The target is the probable cysteine protease RDL6 from Arabidopsis thaliana.

Target sequence: LPESVDWRQEGAVSEIKDQGTCNSCWAFSTVAAVEGLNKIVTGELISLSEQELVDCNLVNNGCYGSGLMDTAFQFLINNNGLDSEKDYPYQGTQGSCNRKQSTSNKVITIDSYEDVPANDEISLQKAVAHQPVSVGVDKKSQEFMLYRSCIYNGPCGTNLDHALVIVGYGSENGQDYWIVRNSWGTTWGDAGYIKIARNFEDPKGLCGIAMLASYPIKNSASNA

Starting minibinder: MSGERLTLMQLFVKFREVIKAHGTGLTEAESSRIAREFVEEYYPHIDYLEEFFEFLLEWLARQ

Here is the predicted structure of the unmutated complex.
Amino acid sequence: LPESVDWRQEGAVSEIKDQGTCNSCWAFSTVAAVEGLNKIVTGELISLSEQELVDCNLVNNGCYGSGLMDTAFQFLINNNGLDSEKDYPYQGTQGSCNRKQSTSNKVITIDSYEDVPANDEISLQKAVAHQPVSVGVDKKSQEFMLYRSCIYNGPCGTNLDHALVIVGYGSENGQDYWIVRNSWGTTWGDAGYIKIARNFEDPKGLCGIAMLASYPIKNSASNA
Amino acid sequence: MSGERLTLMQLFVKFREVIKAHGTGLTEAESSRIAREFVEEYYPHIDYLEEFFEFLLEWLARQ
């Protein structure tokens, strides 16, 4: 395994997005993982629609629930892809599913998805070495909410309630960390990112980051 | 104490943990598939921890 990875340096991570007041972190996590995978497989970074997921992936309860990225990945498969952000823009509220705004030439597809073995930060590192990975965390601590910089190693539970994307990992002064993309705009954290301590004593990982990791799979460059 | 709603993530994780603890001989992939199917089928009916245990007991009875 590489000692460090940063998918932003490979052009596989879009600019930080902002979910606003809609509780749609699951959609932003899903989209970022798919955007990264599509860049890796096809060479193109295309910003994809969180709004289509919010409006159409009804099991995840739109703006009103902390949804599951696996069901969103399955929705992309069943839906024969996901539209670009441009073709189906983010509104920040749940609307009606509006498939008539999509264009077939801009629909990005995946073939399947896989869960990372739970409670195993080495397996998580292996997955992140290949692509950005969707994760769940417990965001309830004040210290997490007020995070600004440095490697976060503060208080954190493991009762998952937020979805993020790991875009890399590394070490700094003997401290291992994950590079984690949030969806709260660039004014939160370190320009929208948080470094979370990696290889924690609890197998669940700090903030439960190793408890619910998954990633999409795309076997060829073709899209719908 | 029983008024806290479970997130979809919490339900999936808890159900998968119960499957593993029962020693059913399922692979990790099979456990995750069953947990996802459970969540997709029963989530509209599970707002609280007590409802989670009711649906889990139903699932176990069918095994």

Every structure and binding outcome here is a computed prediction, and none has been measured.

Step 1 applies p.Ser32Arg/p.Tyr48Arg to the starting binder and is predicted to destabilize the complex. Binder Ser32, in helix 2, originally hydrogen-bonds to target Asp115, while the binder's loop residue Tyr48 has no steady partner. The variant cannot be placed reliably on the target, so its contacts offer no explanation. The starting design remains the parent, meaning the best design so far, on which each step is built and against which it is judged.

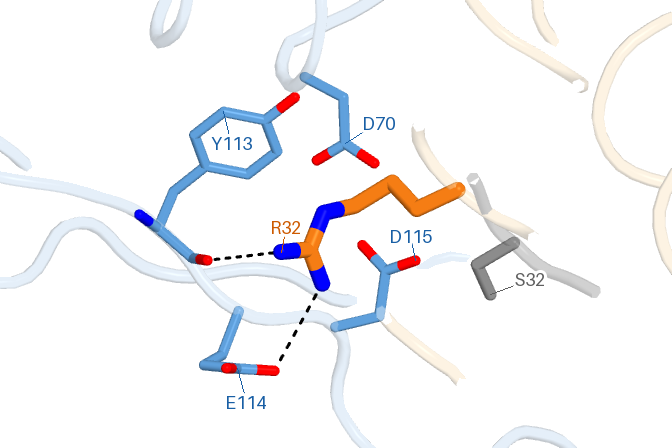
The p.Ser32Arg site with target Asp70, Tyr113, Glu114 and Asp115; close-ups show the old side chain in gray, the new one in orange and target residues in blue. Dashes in these pictures mark polar contacts in a single prediction; the text follows the consensus of the predictions, so the two can differ.

Step 2, p.Phe12Ile/p.Ser32Glu, leaves predicted binding about the same, and the parent stays. Binder Phe12, in helix 1, lies against target Leu68 and Leu212. Isoleucine keeps that position hydrophobic, whereas glutamate puts an acid where serine bonded to the target's acidic Asp115. How either settles is unknown, because the modeled pose is uncertain.

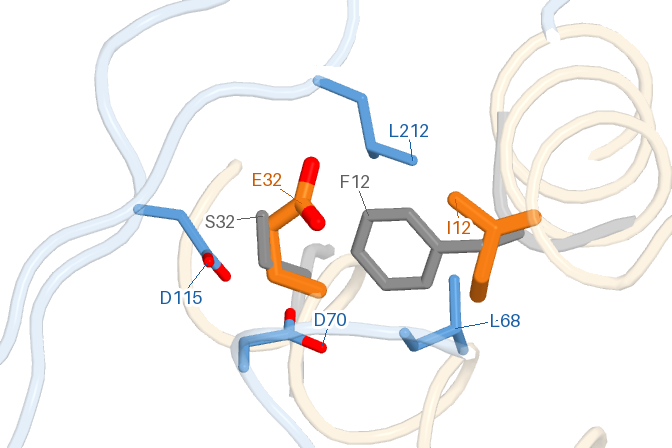
The replacements p.Phe12Ile/p.Ser32Glu beside target Leu68, Asp70, Asp115 and Leu212.

In step 3, p.Ser32Asn/p.Tyr43Lys/p.Arg62Lys is neither favored nor disfavored by the calculation and is not kept. Binder Asn32 preserves the hydrogen bond to target Asp115. Lys43 gives up the tyrosine's faint contact with target Val59, and position 62 has no steady partner either way. Elsewhere, binder Val13 gains target Met211 while binder Arg36 loses target Tyr113, so gains and losses may cancel.

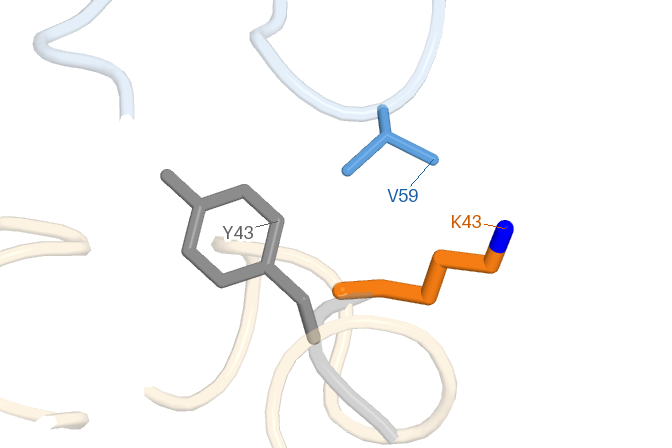
The p.Tyr43Lys site with target Val59.

Step 4 tries p.Leu8Ile/p.Phe12Val and gives a comparable predicted binder, leaving the parent in place. In helix 1, Leu8 rests on target Asn60 and Gly67; Ile8 instead covers target Ser66, Gly67 and Leu68, and its backbone hydrogen-bonds to Ser66. The smaller Val12 keeps target Leu68 but no longer reaches Leu212. In this setting, both positions appear to tolerate other hydrophobic shapes.

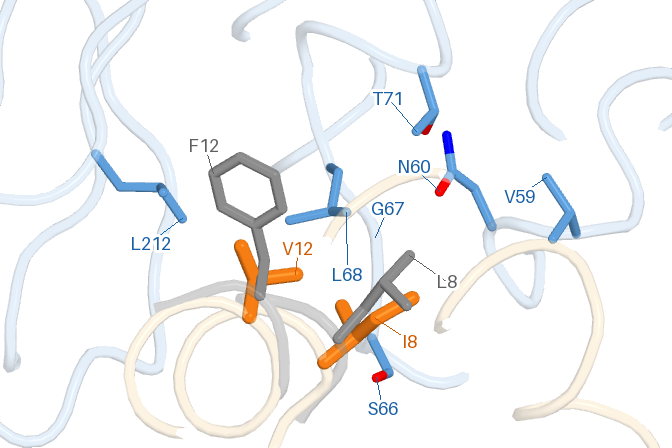
A view of p.Leu8Ile/p.Phe12Val with target Asn60, Ser66, Gly67, Leu68 and Leu212.

With p.Ala21Glu/p.Ser32Arg, step 5 makes little difference to predicted stability, and neither replacement is retained. Binder position 21 stays out of steady contact. Arg32 trades the serine's bond to target Asp115 for packing against target Tyr113 and a salt bridge with Glu114. Since Arg32 is tolerated here, suspicion for step 1 falls on Arg48, although neither is tested alone.

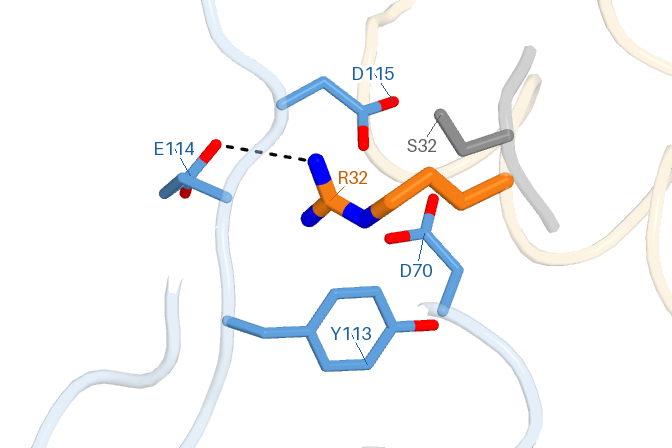
The p.Ser32Arg site with target Tyr113, Glu114 and Asp115, the old binder superimposed on the new pose.

Step 6, p.Ser32Asn/p.Arg62Lys, is slightly favored by the calculation and becomes the parent. Binder Asn32 only grazes target Asp115, and Lys62, in helix 3, has no steady contact. The benefit may be indirect: binder Glu28 now meets target Pro117 and the backbone of Ala118, and binder Arg36 forms a salt bridge with target Asp70. Step 3 differs only in also carrying Lys43, which suggests a small cost for that lysine.

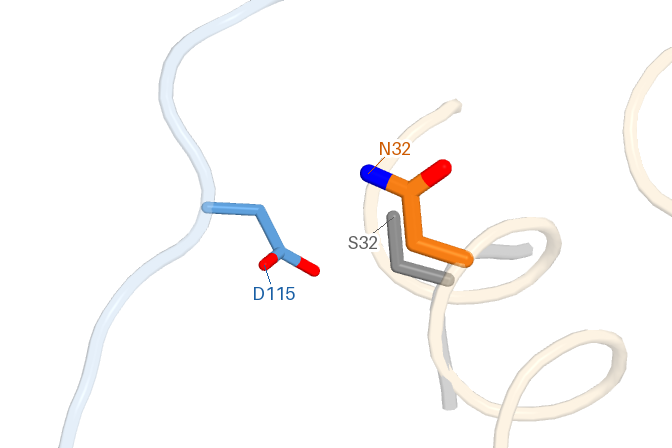
The replacement p.Ser32Asn beside target Asp115.

Step 7 introduces p.Thr7Gln/p.Leu8Arg, which is predicted to destabilize the complex greatly and is discarded. In the parent, the loop residue Thr7 sits against target Ser66 and Asp161 and hydrogen-bonds to the backbone of Leu160. Binder Leu8 lies along target Asn60, Ser66 and Gly67. Longer polar side chains may fit poorly so near the target's main chain, but there is no dependable pose to confirm this.

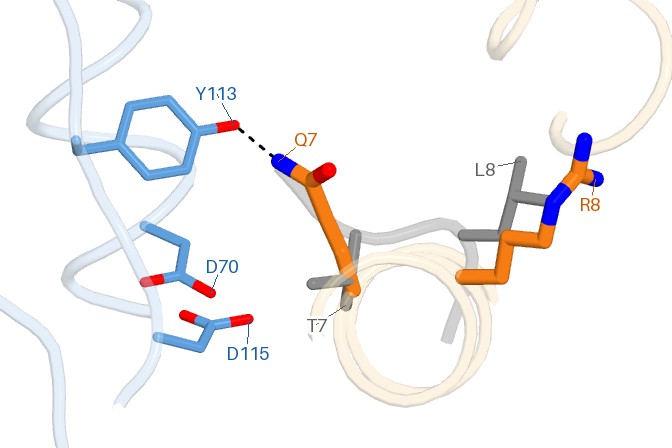
The replacements p.Thr7Gln/p.Leu8Arg with target Asp70, Tyr113 and Asp115, the old binder overlaid on the new pose.

In step 8, p.Asn32Arg/p.Tyr43Ser/p.Glu58Gln yields a poorer predicted binder, so the parent stands. Binder Arg32 forms salt bridges with target Glu114 and Asp115, Ser43 just brushes target Val59, and position 58 remains unengaged. Meanwhile binder Met9 loses its packing against target Met69, Gly136 and Ala163. A plausible reading is that new surface charge pairs cannot make up for a less well seated methionine.

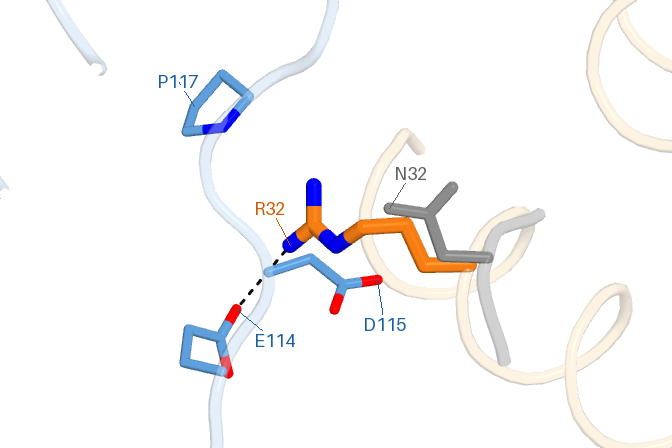
The p.Asn32Arg site with target Glu114, Asp115 and Pro117.

Step 9, p.Thr7His/p.Glu40Ile, is predicted to stabilize the complex slightly, and both replacements pass into the parent. Binder His7 stays against target Asp161 and hydrogen-bonds to Ser66 in place of the Leu160 backbone. In helix 2, Ile40 keeps the glutamate's contact with target Val59 but loses Thr71. A nonpolar neighbor may suit that valine, though the two replacements cannot be credited separately.

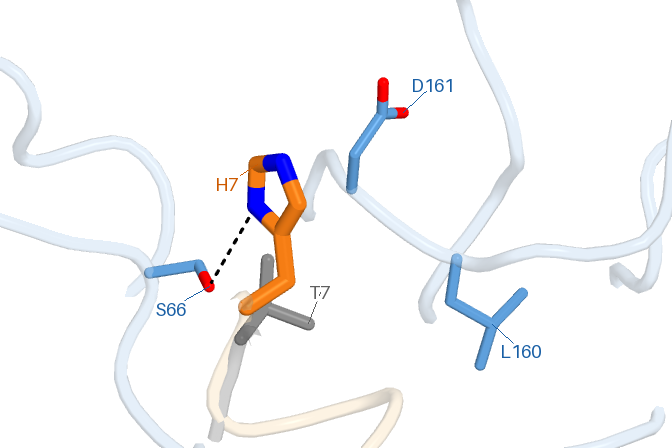
A view of p.Thr7His with target Ser66, Leu160 and Asp161.

Step 10 makes p.Met9Asn/p.Gln10His, which the calculation strongly disfavors, and the parent is retained. Binder Met9 normally nestles among target Met69, Gly136, Leu160, His162, Ala163 and Leu212, while binder Gln10 contacts target Asn159 and bonds to the Leu160 backbone. The variant has no trustworthy placement. A short, polar asparagine probably fills the methionine's largely nonpolar pocket badly, but His10 may contribute too.

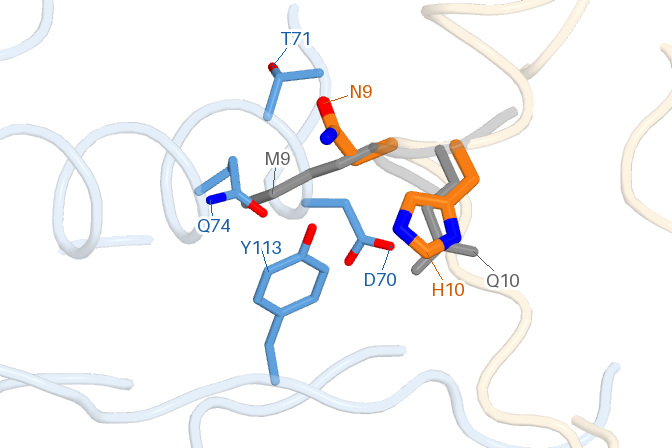
The replacements p.Met9Asn/p.Gln10His with target Asp70, Thr71, Gln74 and Tyr113, the old binder aligned to the new pose.

The pair p.His7Arg/p.Gln10Tyr in step 11 gives a much poorer predicted binder and is dropped. The parent's His7 and Gln10 flank Met9, hydrogen-bonding to target Ser66 and the Leu160 backbone respectively. Bulkier side chains might crowd the edge of the methionine's pocket, although the new geometry is too uncertain to show it.

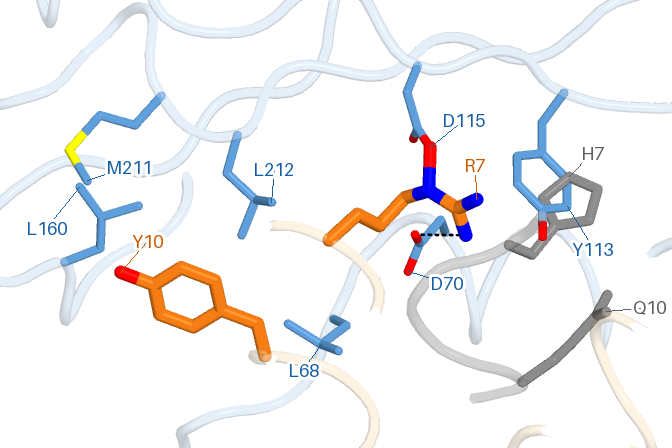
A view of p.His7Arg/p.Gln10Tyr with target Leu68, Leu160, Met211 and Leu212, the old binder laid over the new pose.

Step 12, p.His7Thr/p.Ile40Glu/p.Leu49Pro, is predicted to stabilize the complex greatly and becomes the parent. Binder Thr7 recovers its bond to the backbone of target Leu160, and position 40 loses target Val59. These two replacements simply undo step 9, so Pro49 is the only difference from the step 6 design and accounts for the gain over it. Yet neither leucine nor proline at this position makes steady contact with the target.

Instead, the binder shifts. Its Leu8 forms a main-chain hydrogen bond with the backbone of target Ser66, its Val13 reaches target Leu212, and its Tyr48 loop and helix 3 now lie against the target. Some contacts go, including that of binder Met9 with target Gly136. Proline restricts the backbone and often suits the first turn of a helix, so it may encourage this arrangement by shaping the start of helix 3.

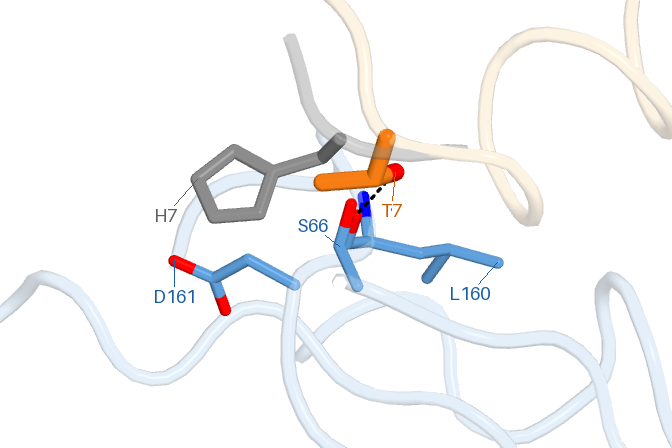
The p.His7Thr site with target Ser66, Leu160 and Asp161.

In step 13, p.Tyr48Arg/p.Lys62Arg is heavily disfavored by the calculation and is not adopted. The parent's Tyr48 now rests on target Leu58, Val59 and Asn61, and its Lys62 lies against target Tyr113 and bonds to that residue's backbone. Neither arginine holds a steady contact, and the binder moves. Losing these supports probably explains the result: positions that were free in one pose can matter in another.

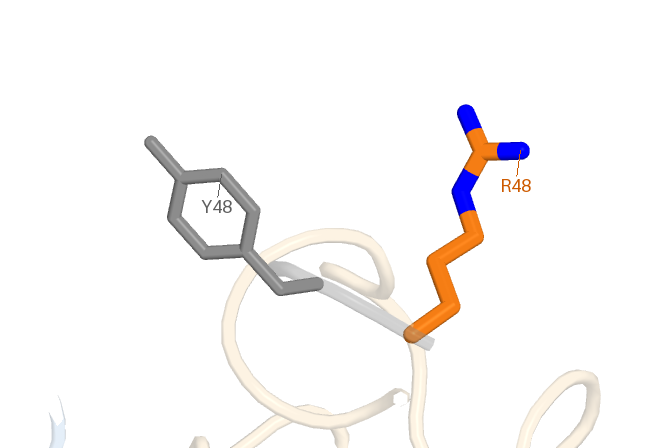
The p.Tyr48Arg site, with the old binder superimposed on the new pose and no target residue near enough to draw.

Step 14 tests p.Arg16Tyr/p.Trp59Lys and produces a far poorer predicted binder, so the parent carries on. Binder Arg16 lies against target Asp115 and Leu212, and binder Trp59, in helix 3, hydrogen-bonds to the same aspartate. The model cannot settle on a position for the variant. Disturbing both partners of Asp115 is a likely cost, as is removing a large aromatic ring from helix 3.

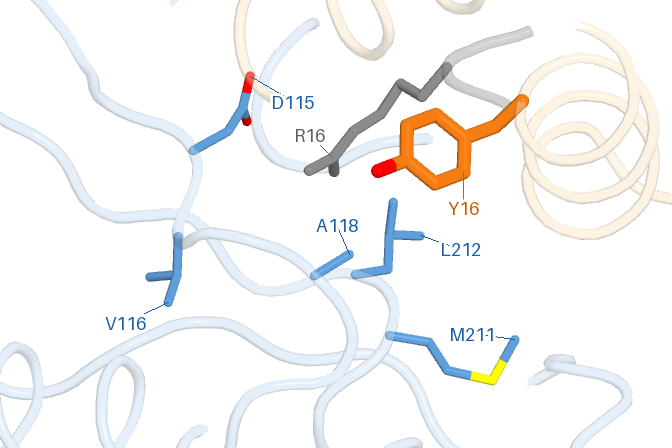
The replacement p.Arg16Tyr with target Asp115, Val116, Ala118, Met211 and Leu212.

Step 15, p.Leu8Tyr/p.Phe52Met, has essentially no effect on predicted stability and is not carried forward. Binder Tyr8 keeps the main-chain bond with target Ser66 and the packing against Val59 and Gly67; it loses Leu68 but adds a hydrogen bond to the Val59 backbone. In helix 3, Met52 meets target Val59 as phenylalanine did. Each replacement seems to preserve most of its predecessor's role.

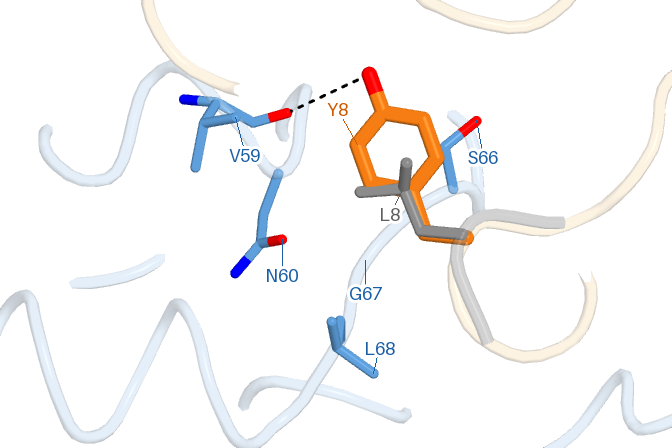
A view of p.Leu8Tyr with target Val59, Asn60, Ser66, Gly67 and Leu68.

For step 16, p.Thr7Asn/p.Leu8His/p.Phe12Lys is predicted to destabilize the complex severely, and the parent is kept. The new contacts look attractive: binder Asn7 retains the bond to target Leu160, His8 hydrogen-bonds to target Val59 and Ser66, and Lys12 forms salt bridges with target Asp70 and Asp115. However, the pose changes, separating binder Met9 from target His162 and binder Val13 from target Leu212. Polar groups must shed water to enter an interface, and putting lysine against target Leu68 and Leu212 may cost more than its salt bridges return.

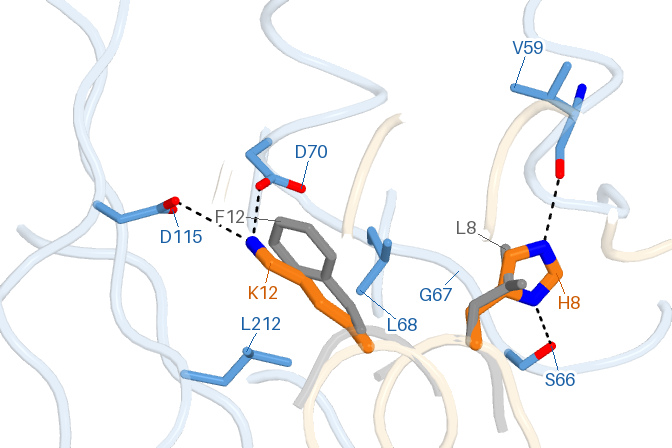
The replacements p.Leu8His/p.Phe12Lys with target Val59, Ser66, Leu68, Asp70, Asp115 and Leu212.

Step 17 brings p.Leu8Asn/p.Met9Tyr, which is sharply disfavored by the calculation and set aside. In the parent, Leu8 covers target Val59, Gly67 and Leu68, and Met9 fits among target Leu68, Leu160, Asp161, His162 and Leu212. No reliable pose emerges. Asparagine offers less nonpolar surface, and a rigid tyrosine ring may not fit where flexible methionine does.

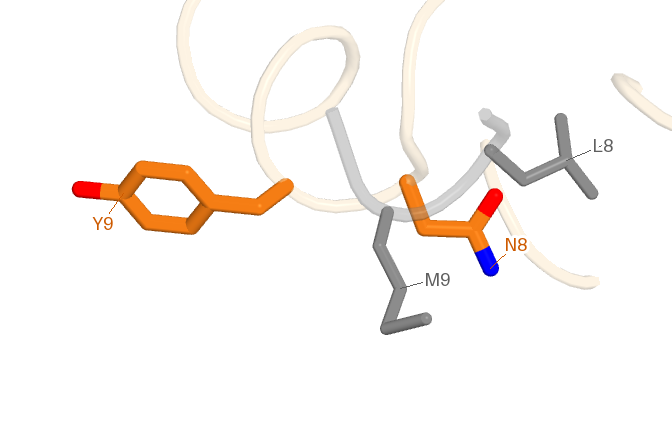
The p.Leu8Asn/p.Met9Tyr sites, with the old binder overlaid on the new pose and no target residue within drawing range.

In step 18, p.Thr7Leu/p.Phe12Val/p.Arg16Asp makes a much poorer predicted binder, and the parent is unchanged. The new contacts cannot be assigned with confidence. Leucine lacks the hydroxyl with which binder Thr7 can bond to target Leu160, valine offers less surface to target Leu68 and Leu212, and binder Asp16 could repel target Asp115. Val12 was tolerated in step 4, but that was before the binder shifted.

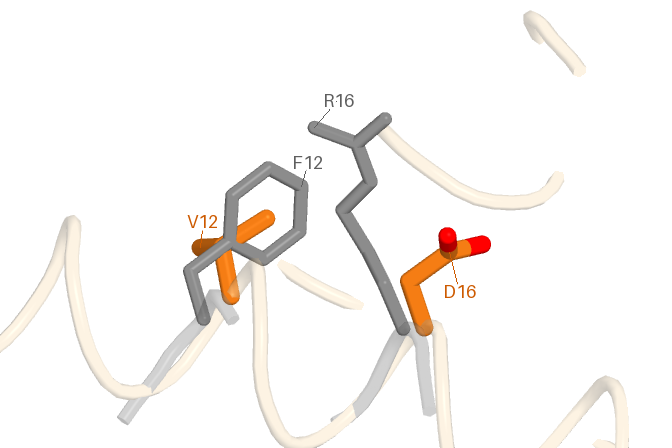
The p.Phe12Val/p.Arg16Asp sites, with the old binder aligned to the new pose and no target residue close enough to show.

Step 19, p.Leu8Pro/p.Tyr48His/p.Glu58Gln, is predicted to destabilize the complex greatly and is rejected. Binder Pro8 keeps only target Gly67 and loses the main-chain bond with Ser66, as expected of a residue with no amide hydrogen. As the binder repositions, its His48 lacks the tyrosine's contacts with target Leu58, Val59 and Asn61, and its Gln58 lacks the glutamate's contact with target Gln74. Any of these losses could contribute.

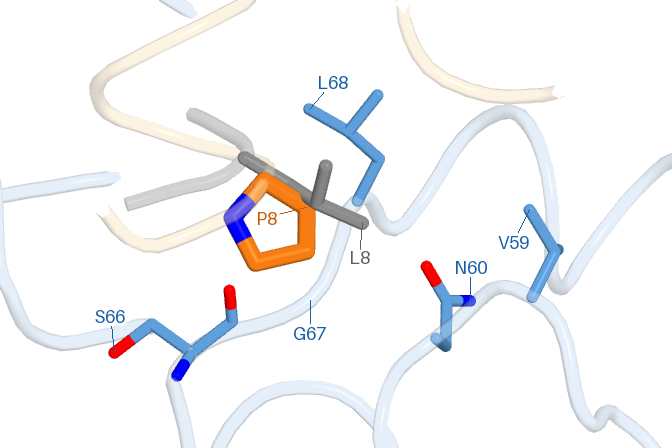
The replacement p.Leu8Pro with target Val59, Asn60, Ser66, Gly67 and Leu68.

The best design overall comes from step 12 and differs from the start by p.Ser32Asn/p.Leu49Pro/p.Arg62Lys. It is a far better predicted binder than the starting design, and its interface is modeled with confidence.

Final sequence: MSGERLTLMQLFVKFREVIKAHGTGLTEAESNRIAREFVEEYYPHIDYPEEFFEFLLEWLAKQ

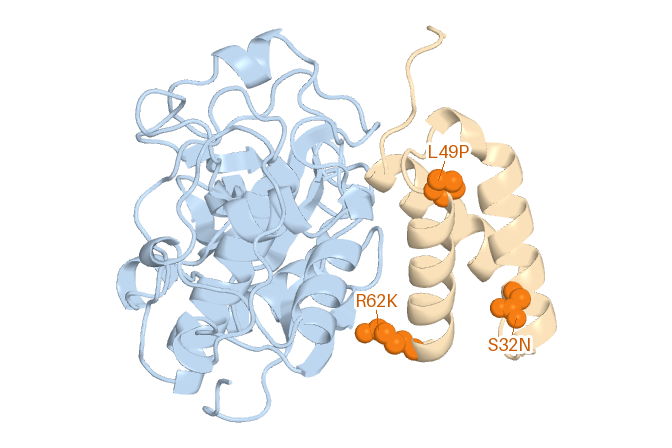
The whole final complex, with the target in pale blue, the binder in pale orange and the side chains that differ from the start as orange spheres.

Against RDL6, the predictions favor a hydrophobic face on binder helix 1. Its center is a flexible Met9 beside target Leu160 and His162, followed by Phe12 on target Leu68 and Leu212 and Val13 on target Met211 and Leu212. Binder position 8 appears to need a sizeable, mostly nonpolar side chain and a backbone free to bond with target Ser66; leucine, isoleucine and tyrosine each serve in the settings tried. Around this core, the favored designs have a hydrogen-bonding threonine or histidine at position 7, Gln10 beside target Asn159, and Arg16, which ends up against target Asp115.

The predictions also favor proline at binder position 49, along with the broader interface that accompanies it. There, aromatic Tyr48 and Phe52 cover target Val59, Phe55 lies on target Leu68, Asp70, Thr71 and Gln74, Trp59 bonds to target Asp115, and Lys62 reaches the backbone of target Tyr113.

The warnings are less certain, because they come from combined replacements. The calculation disfavors binders with asparagine or tyrosine at 9, with arginine, asparagine, histidine or proline at 8, with lysine at 12, or without Arg16 or Tyr48. Extra salt bridges bring no dependable predicted gain, especially when nonpolar packing is lost along the way.